The target is a Bacillaceae RNA polymerase sigma subunit, possibly just one domain: MDKIEWKEWLERMVAGDQKAFQHIYELTSKDVFRTVSFLIEDQHDVDDIVNGVYIRMWKSIAKYDPQRPFSFWLHSLVVHEIQDWRRKLWRRFRILEKNKEFWQDQFYKTDEEVLHKETRSELLELVKTLSYKHREVIIMRYFHEYSLEEIGLLVGIPIGTVKSRLHTAHRQLRKEMGKLPVEEGEKINGF

The starting binder, a nanobody numbered sequentially along its chain: QVQLQESGGGLVQAGGSLRLSCAASGTDHRFDIMGWYRQAPGKERELVAGIDIGGEKLYADSVKSRFTISRDNAKNTVYLQMNSLKPEDTAVYYCAALTVKDDDSFYWGQGTQVTVSS

Folding the sequences together gives this model.
Amino acid sequence: MDKIEWKEWLERMVAGDQKAFQHIYELTSKDVFRTVSFLIEDQHDVDDIVNGVYIRMWKSIAKYDPQRPFSFWLHSLVVHEIQDWRRKLWRRFRILEKNKEFWQDQFYKTDEEVLHKETRSELLELVKTLSYKHREVIIMRYFHEYSLEEIGLLVGIPIGTVKSRLHTAHRQLRKEMGKLPVEEGEKINGF
Amino acid sequence: QVQLQESGGGLVQAGGSLRLSCAASGTDHRFDIMGWYRQAPGKERELVAGIDIGGEKLYADSVKSRFTISRDNAKNTVYLQMNSLKPEDTAVYYCAALTVKDDDSFYWGQGTQVTVSS
Repeated sequence: MDKIEWKEWLERMVAGDQKAFQHIYELTSKDVFRTVSFLIEDQHDVDDIVNGVYIRMWKSIAKYDPQRPFSFWLHSLVVHEIQDWRRKLWRRFRILEKNKEFWQDQFYKTDEEVLHKETRSELLELVKTLSYKHREVIIMRYFHEYSLEEIGLLVGIPIGTVKSRLHTAHRQLRKEMGKLPVEEGEKINGF
Repeated sequence: QVQLQESGGGLVQAGGSLRLSCAASGTDHRFDIMGWYRQAPGKERELVAGIDIGGEKLYADSVKSRFTISRDNAKNTVYLQMNSLKPEDTAVYYCAALTVKDDDSFYWGQGTQVTVSS
């Protein structure tokens, strides 16, 4: 129980100590990477999003409320970073509707990244069939075990919206599970 | 080099249906958003529909409820099911794809003609 040591590292990070930042990164990065990986479909975007989360953490740590668990605050940064990333994508995609100049500019640069996910985690594959807004609440509810009220605060939506998104997500997941051959007592818990 | 190849265009009677496809080649990576623009003679190119890699969709108001966009991420392919086609839908339809990898690259197909006769 090193709550004193944990609190000391956070205070040092607020004061701008780069060693404290590195230490917090080492303690939290596995969870942040996993959370982003569950939320994001294309795994080669995960690294950029995670980097953005930690830049946001560094820039905004002074705003952290110590009466709230640090993991909750960090997960709110994950959600906010992904929401901004998605808004940026859609804004860029629609900018050509207003600007003809983009339809004449073509970029022929190529890169490769093969990203194939094994189907070992059937539950994870089912969750990825959800739209982002439904997947978000499912992950926060069942992977991080947040209450409906906590999810509302974390995502920035009313609790009634959290309830309706979870209800829709459960219905969709139940429908998709009916299509899977689940014969080996694989645990489909909580859905 | 990345190439987007449309297919499925053609001539169809008003009220009919067409399904457009666009397959990406020359790359192994997936696109964050794929979609369709169209350009009618004498008009500016306009957004028709888009779909992100997570399945969130956007439609122009003029095609909402008649057109359905979908994608197959494994095949790096986007589809546009066009139902209840009207003469006003006559245009060249361009596949568009966006990725944030490598400085927000945006790609266009060569276009496929859709002609709806009355």

All structures and binding outcomes here are computed predictions, not measurements.

Round 1 changes the binder's T to I at position 27 and I to E at position 33, both in CDR1. T27 has no lasting contact, while I33 rests against the target's L89, W90 and F93. Would these edits strengthen the grip?

Prediction: No, they weaken it greatly. The model finds no reliable pose, probably because a charged glutamate is costly to bury against that hydrophobic patch.

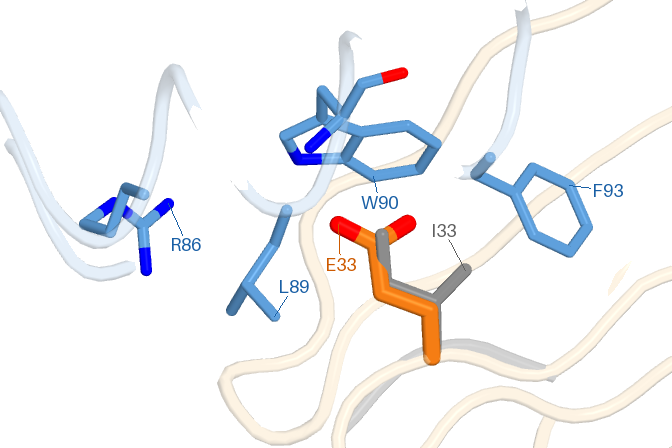
I to E at position 33 near the target's L89, W90 and F93, with the old side chain gray, the new one orange and target residues blue. Here and below, any dashes link polar atoms that lie close in one sampled model; the discussion ignores those that don't recur across predictions.

Round 2 changes G to R at position 26 and D to E at position 28. Neither CDR1 residue steadily touches the target. Is this variant an improvement on the parent sequence?

Prediction: No, it's on par, and the parent stays. R26 finds no partner and E28 only grazes the target's Y108 and E112, apparently too little to matter.

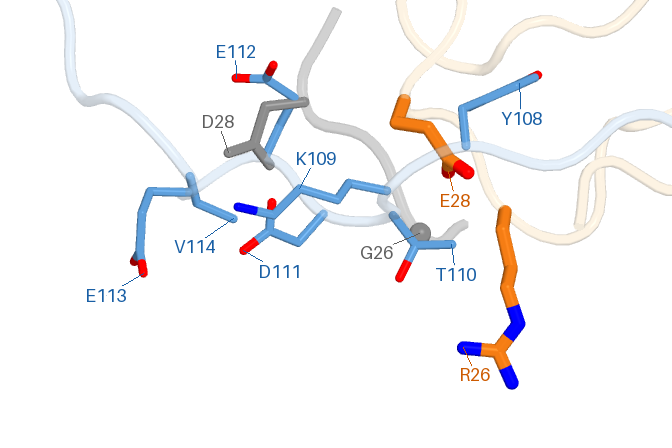
G to R at position 26 and D to E at position 28, with target residues Y108 through V114.

Round 3 changes only D to E at position 28, where the aspartate lacks a partner. True or false: this edit would favor binding.

Prediction: False; binding is essentially unaffected. The pose shifts, but E28 keeps the same charge and makes no lasting contact. The edit is dropped.

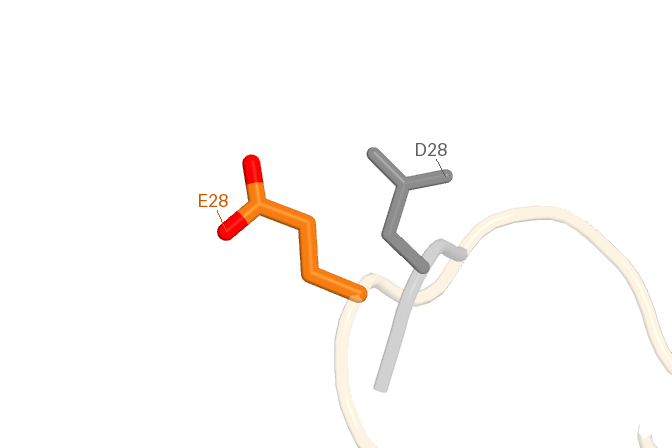
D to E at position 28, with no target residue close enough to draw.

Round 4 changes D to Q at position 52 and G to N at position 54, in CDR2. D52 forms a salt bridge with the target's R86 and lies against W90, hydrogen-bonding to it. G54 brushes the target's E41, L130, S131 and Y132. What happens to binding?

Prediction: It probably deteriorates, and the parent stays. No dependable pose emerges. Neutral glutamine cannot keep the salt bridge, a plausible cause, though N54 may contribute.

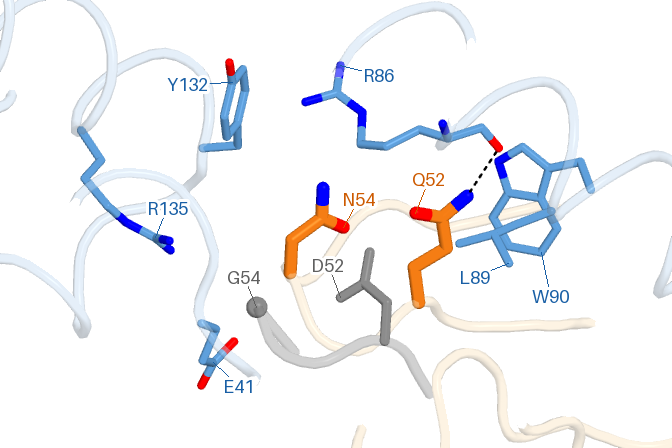
D to Q at position 52 and G to N at position 54, near the target's R86, W90 and Y132.

Round 5 changes I to D at position 33 and L to I at position 58. I33 covers the target's hydrophobic patch, and L58, in CDR2, leans on the target's W90 and R94. Is binding increased, decreased or unchanged?

Prediction: Sharply decreased, so both edits are dropped. The binder's placement becomes uncertain. As in round 1, putting an acid against nonpolar side chains is the likely problem.

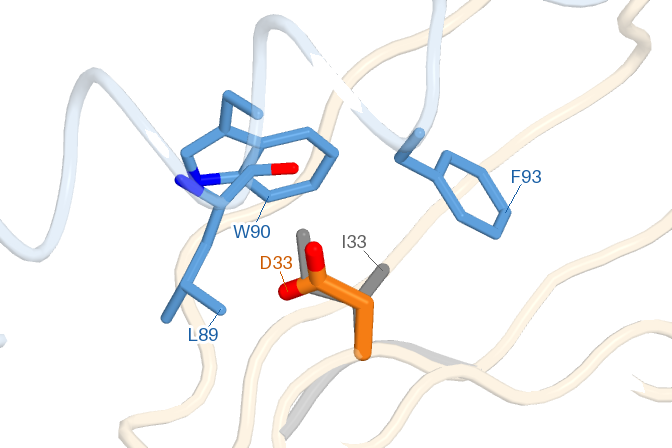
I to D at position 33, beside the target's L89, W90 and F93.

Round 6 changes D to Q at position 28, which has no partner, and F to Y at position 106, where CDR3 meets the target's F93 and L96. Claim: variant and parent bind about equally. True or false?

Prediction: True, and the parent stays. In a shifted pose, Q28 remains free and Y106 touches the target's L96 and F102. The binder's R30 pairs with the target's E41, and its Y37 hydrogen-bonds to the target's R94 backbone, without net benefit. Keeping an aromatic ring at 106 may explain the tolerance.

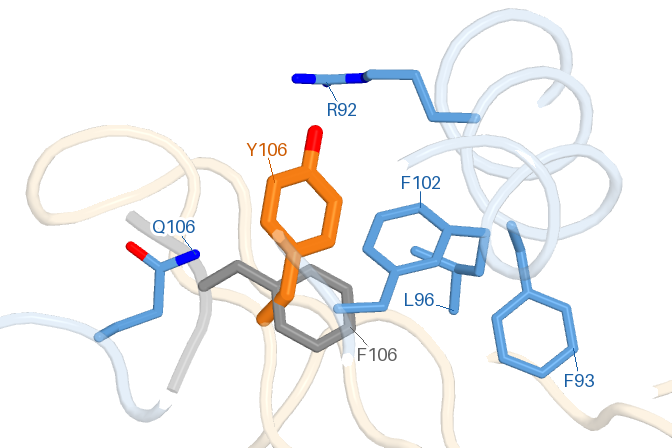
F to Y at position 106, near the target's F93, L96 and F102.

Round 7 changes I to F at position 33 and L to V at position 58. I33 meets the target's L89, W90 and F93, and L58 its W90 and R94. Would these edits tighten the grip?

Prediction: No, they loosen it severely and are discarded. No credible pose is found. Phenylalanine is hydrophobic but may be too bulky here, and the shorter valine could also cost contact.

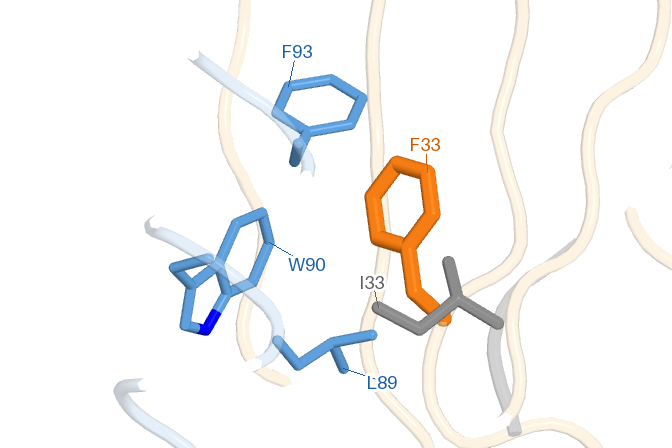
I to F at position 33, with the target's L89, W90 and F93.

Round 8 changes G to S at position 54 and V to T at position 100. G54 skims the target around Y132, and V100, in CDR3, touches the target's L89. Is this an improvement?

Prediction: Yes, and it becomes the parent sequence. S54 settles against the target's Y132, and T100 hydrogen-bonds to the target's D45. Threonine resembles valine in shape but offers a hydroxyl to the acid. Either edit could account for the gain.

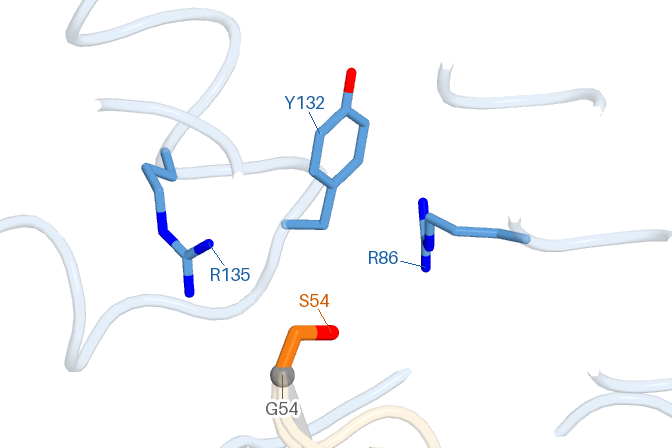
G to S at position 54, near the target's R86, Y132 and R135.

Round 9 changes I to F at position 51 and Y to P at position 59, in CDR2. I51 only grazes the target's W90, and Y59 its W103 and D105. True or false: these edits would favor binding.

Prediction: False; they strongly disfavor it and are dropped. No trustworthy pose remains. Such light contacts don't explain the loss, but a bulky ring or a proline might distort the strands supporting the loop.

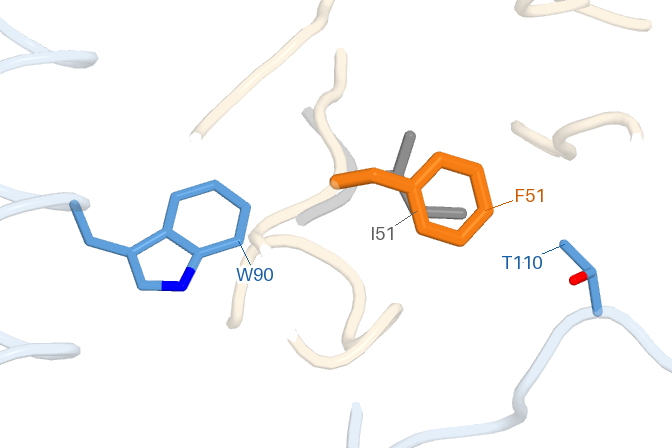
I to F at position 51, with the target's W90 and T110.

Round 10 changes L to E at position 58 and K to R at position 101. L58 now touches the target's W90, R94, F102 and Q104. K101, in CDR3, forms salt bridges with the target's D42 and D45 and lies against H44. What happens to binding?

Prediction: It probably improves, and both edits are carried forward. The pose shifts, and E58 keeps the W90 contact while forming a salt bridge with R94. R101 retains D42 and H44 but loses D45. The new charge pair is a likely benefit, though neither edit is tested alone.

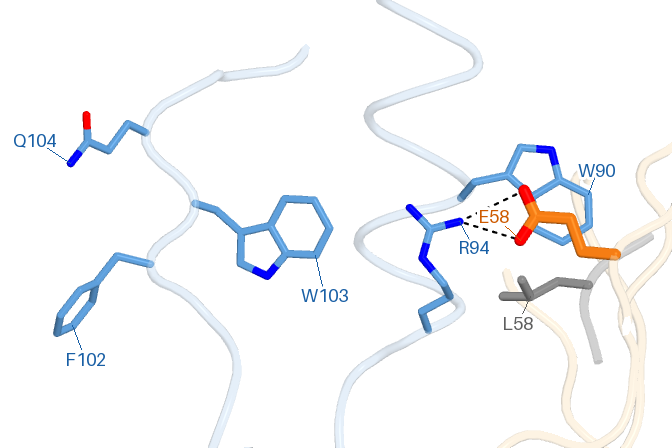
L to E at position 58, near the target's W90, R94 and F102.

Round 11 changes I to Q at position 33, against the target's L89, W90 and F93, and K to L at position 57, a CDR2 residue without steady contact. Is binding increased, decreased or unchanged?

Prediction: Greatly decreased, so the parent stays. Again the model cannot place the binder reliably. Even an uncharged polar side chain seems a poor substitute for I33, although L57 may share the blame.

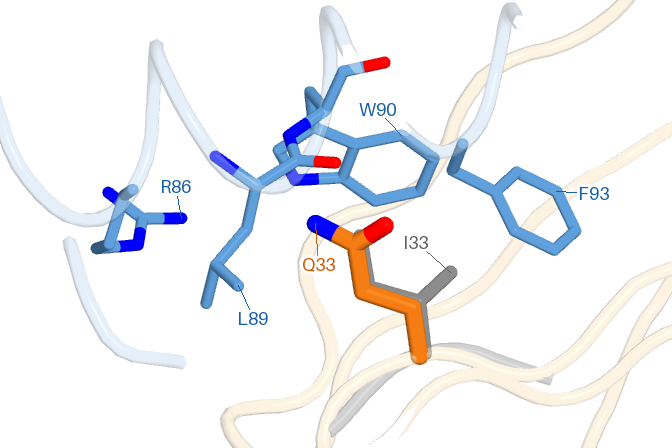
I to Q at position 33, beside the target's R86, L89, W90 and F93.

Round 12 changes D to F at position 32. This CDR1 aspartate touches the target's L89 and sits near the target's D45, which is also negative. Claim: variant and parent bind about equally. True or false?

Prediction: False; the variant binds better and becomes the parent. F32 nestles against the target's W85, R86 and L89. The binder's S54 also gains hydrogen bonds to the target's R86 and Y132 backbone, plus contact with S131. The edit probably both relieves repulsion and covers nonpolar surface.

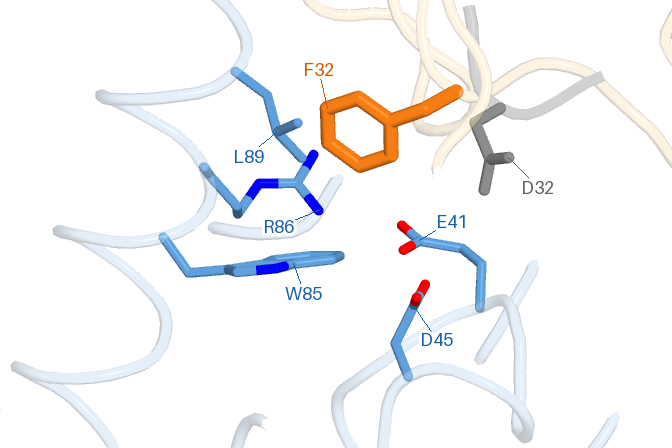
D to F at position 32, among the target's D45, W85, R86 and L89.

Round 13 changes I to K at position 53, where CDR2 touches the target's E41, and A to S at position 96, where CDR3 touches the target's F93. Would these edits strengthen the grip?

Prediction: No, they weaken it, and the parent stays. Both contacts persist, K53 pairs with the target's D42, and the binder's R30 and T100 reach the target's H44 and W85. However, the pose shifts: binder residues Y37 and L47 lose the target's R94, and S54 loses its bond to the target's Y132 backbone. Those losses may outweigh the new salt bridge.

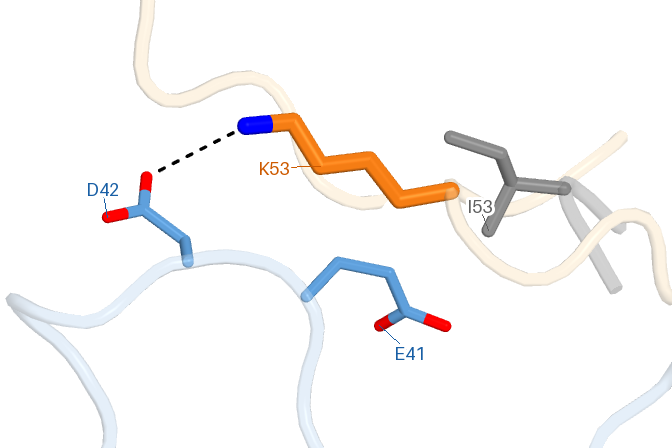
I to K at position 53, near the target's E41 and D42.

Round 14 changes H to F at position 29, a CDR1 residue with no lasting contact, and F to D at position 106, which now lies against the target's F93 and E97. Is this an improvement?

Prediction: No, it's a large step backward, and neither edit is kept. The pose becomes uncertain. Aspartate would remove aromatic contact and put a negative charge near E97, but F29 could also be responsible.

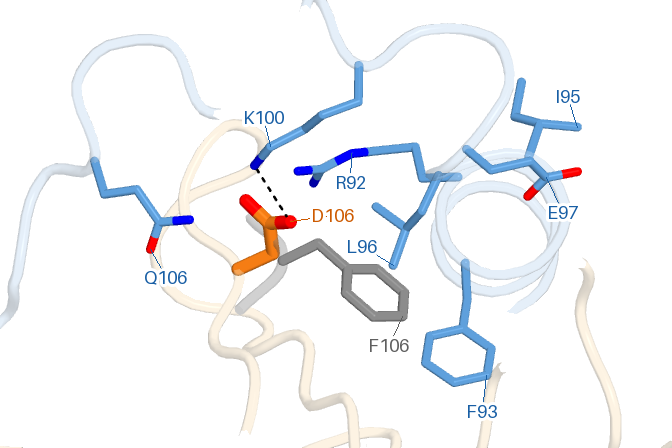
F to D at position 106, near the target's F93, L96 and E97.

Round 15 changes only H to F at position 29, where histidine has no steady target partner. True or false: this edit would favor binding.

Prediction: False; it strongly disfavors binding and is dropped. F29 finds no partner either, but the pose shifts. The binder's F31 meets the target's E41 and D42, while its F32 loses the target's W85, R86 and L89. H29 may help shape CDR1, and round 14's loss cannot be pinned on D106.

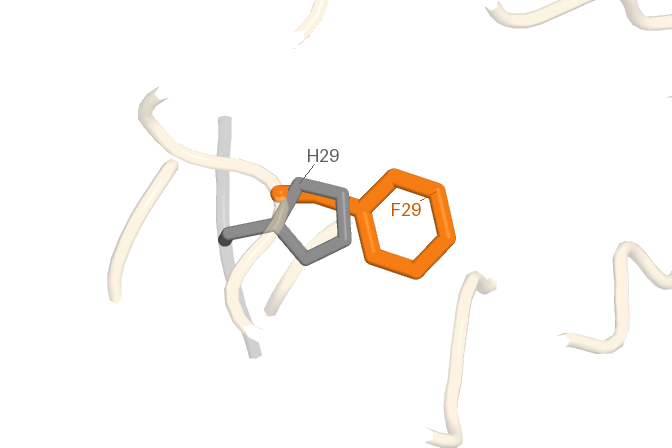
H to F at position 29, with no target residue close enough to draw.

The best design comes from round 12 and carries F32, S54, E58, T100 and R101: QVQLQESGGGLVQAGGSLRLSCAASGTDHRFFIMGWYRQAPGKERELVAGIDISGEKEYADSVKSRFTISRDNAKNTVYLQMNSLKPEDTAVYYCAALTTRDDDSFYWGQGTQVTVSS

It is predicted to bind far better than the start, with moderate confidence in the modelled interface.

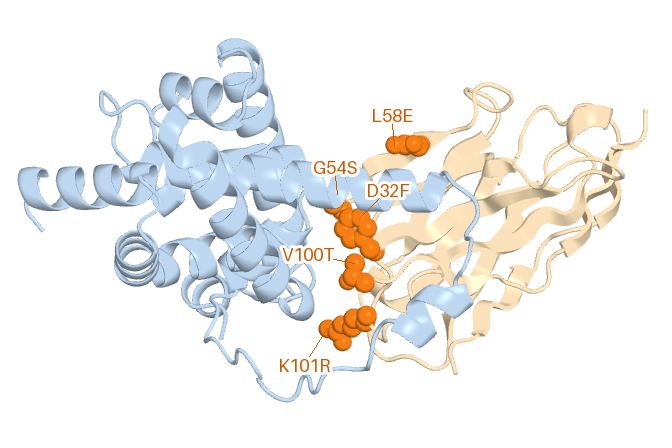
The final complex, with the target pale blue, the binder pale orange and the changed side chains as orange spheres.

What does this target want from a binder?

The predictions favor nonpolar cover for its helical face of W85, L89, W90 and F93, supplied by the binder's F32, I33, L47, A96, L98 and F106. Around that core, they favor complementary charges: the binder's D52, E58 and R101 pair with the target's R86, R94 and D42, respectively. Small hydroxyl side chains suit binder positions 54 and 100, reaching the target's R86, Y132 and D45, while framework Y37 hydrogen-bonds to the target's backbone at F93 and R94.

They disfavor an acid at binder position 32 and phenylalanine at 29. Variants that replace I33, neutralize D52, or combine F51 with P59 are also predicted to bind worse, though none of those edits is tested alone.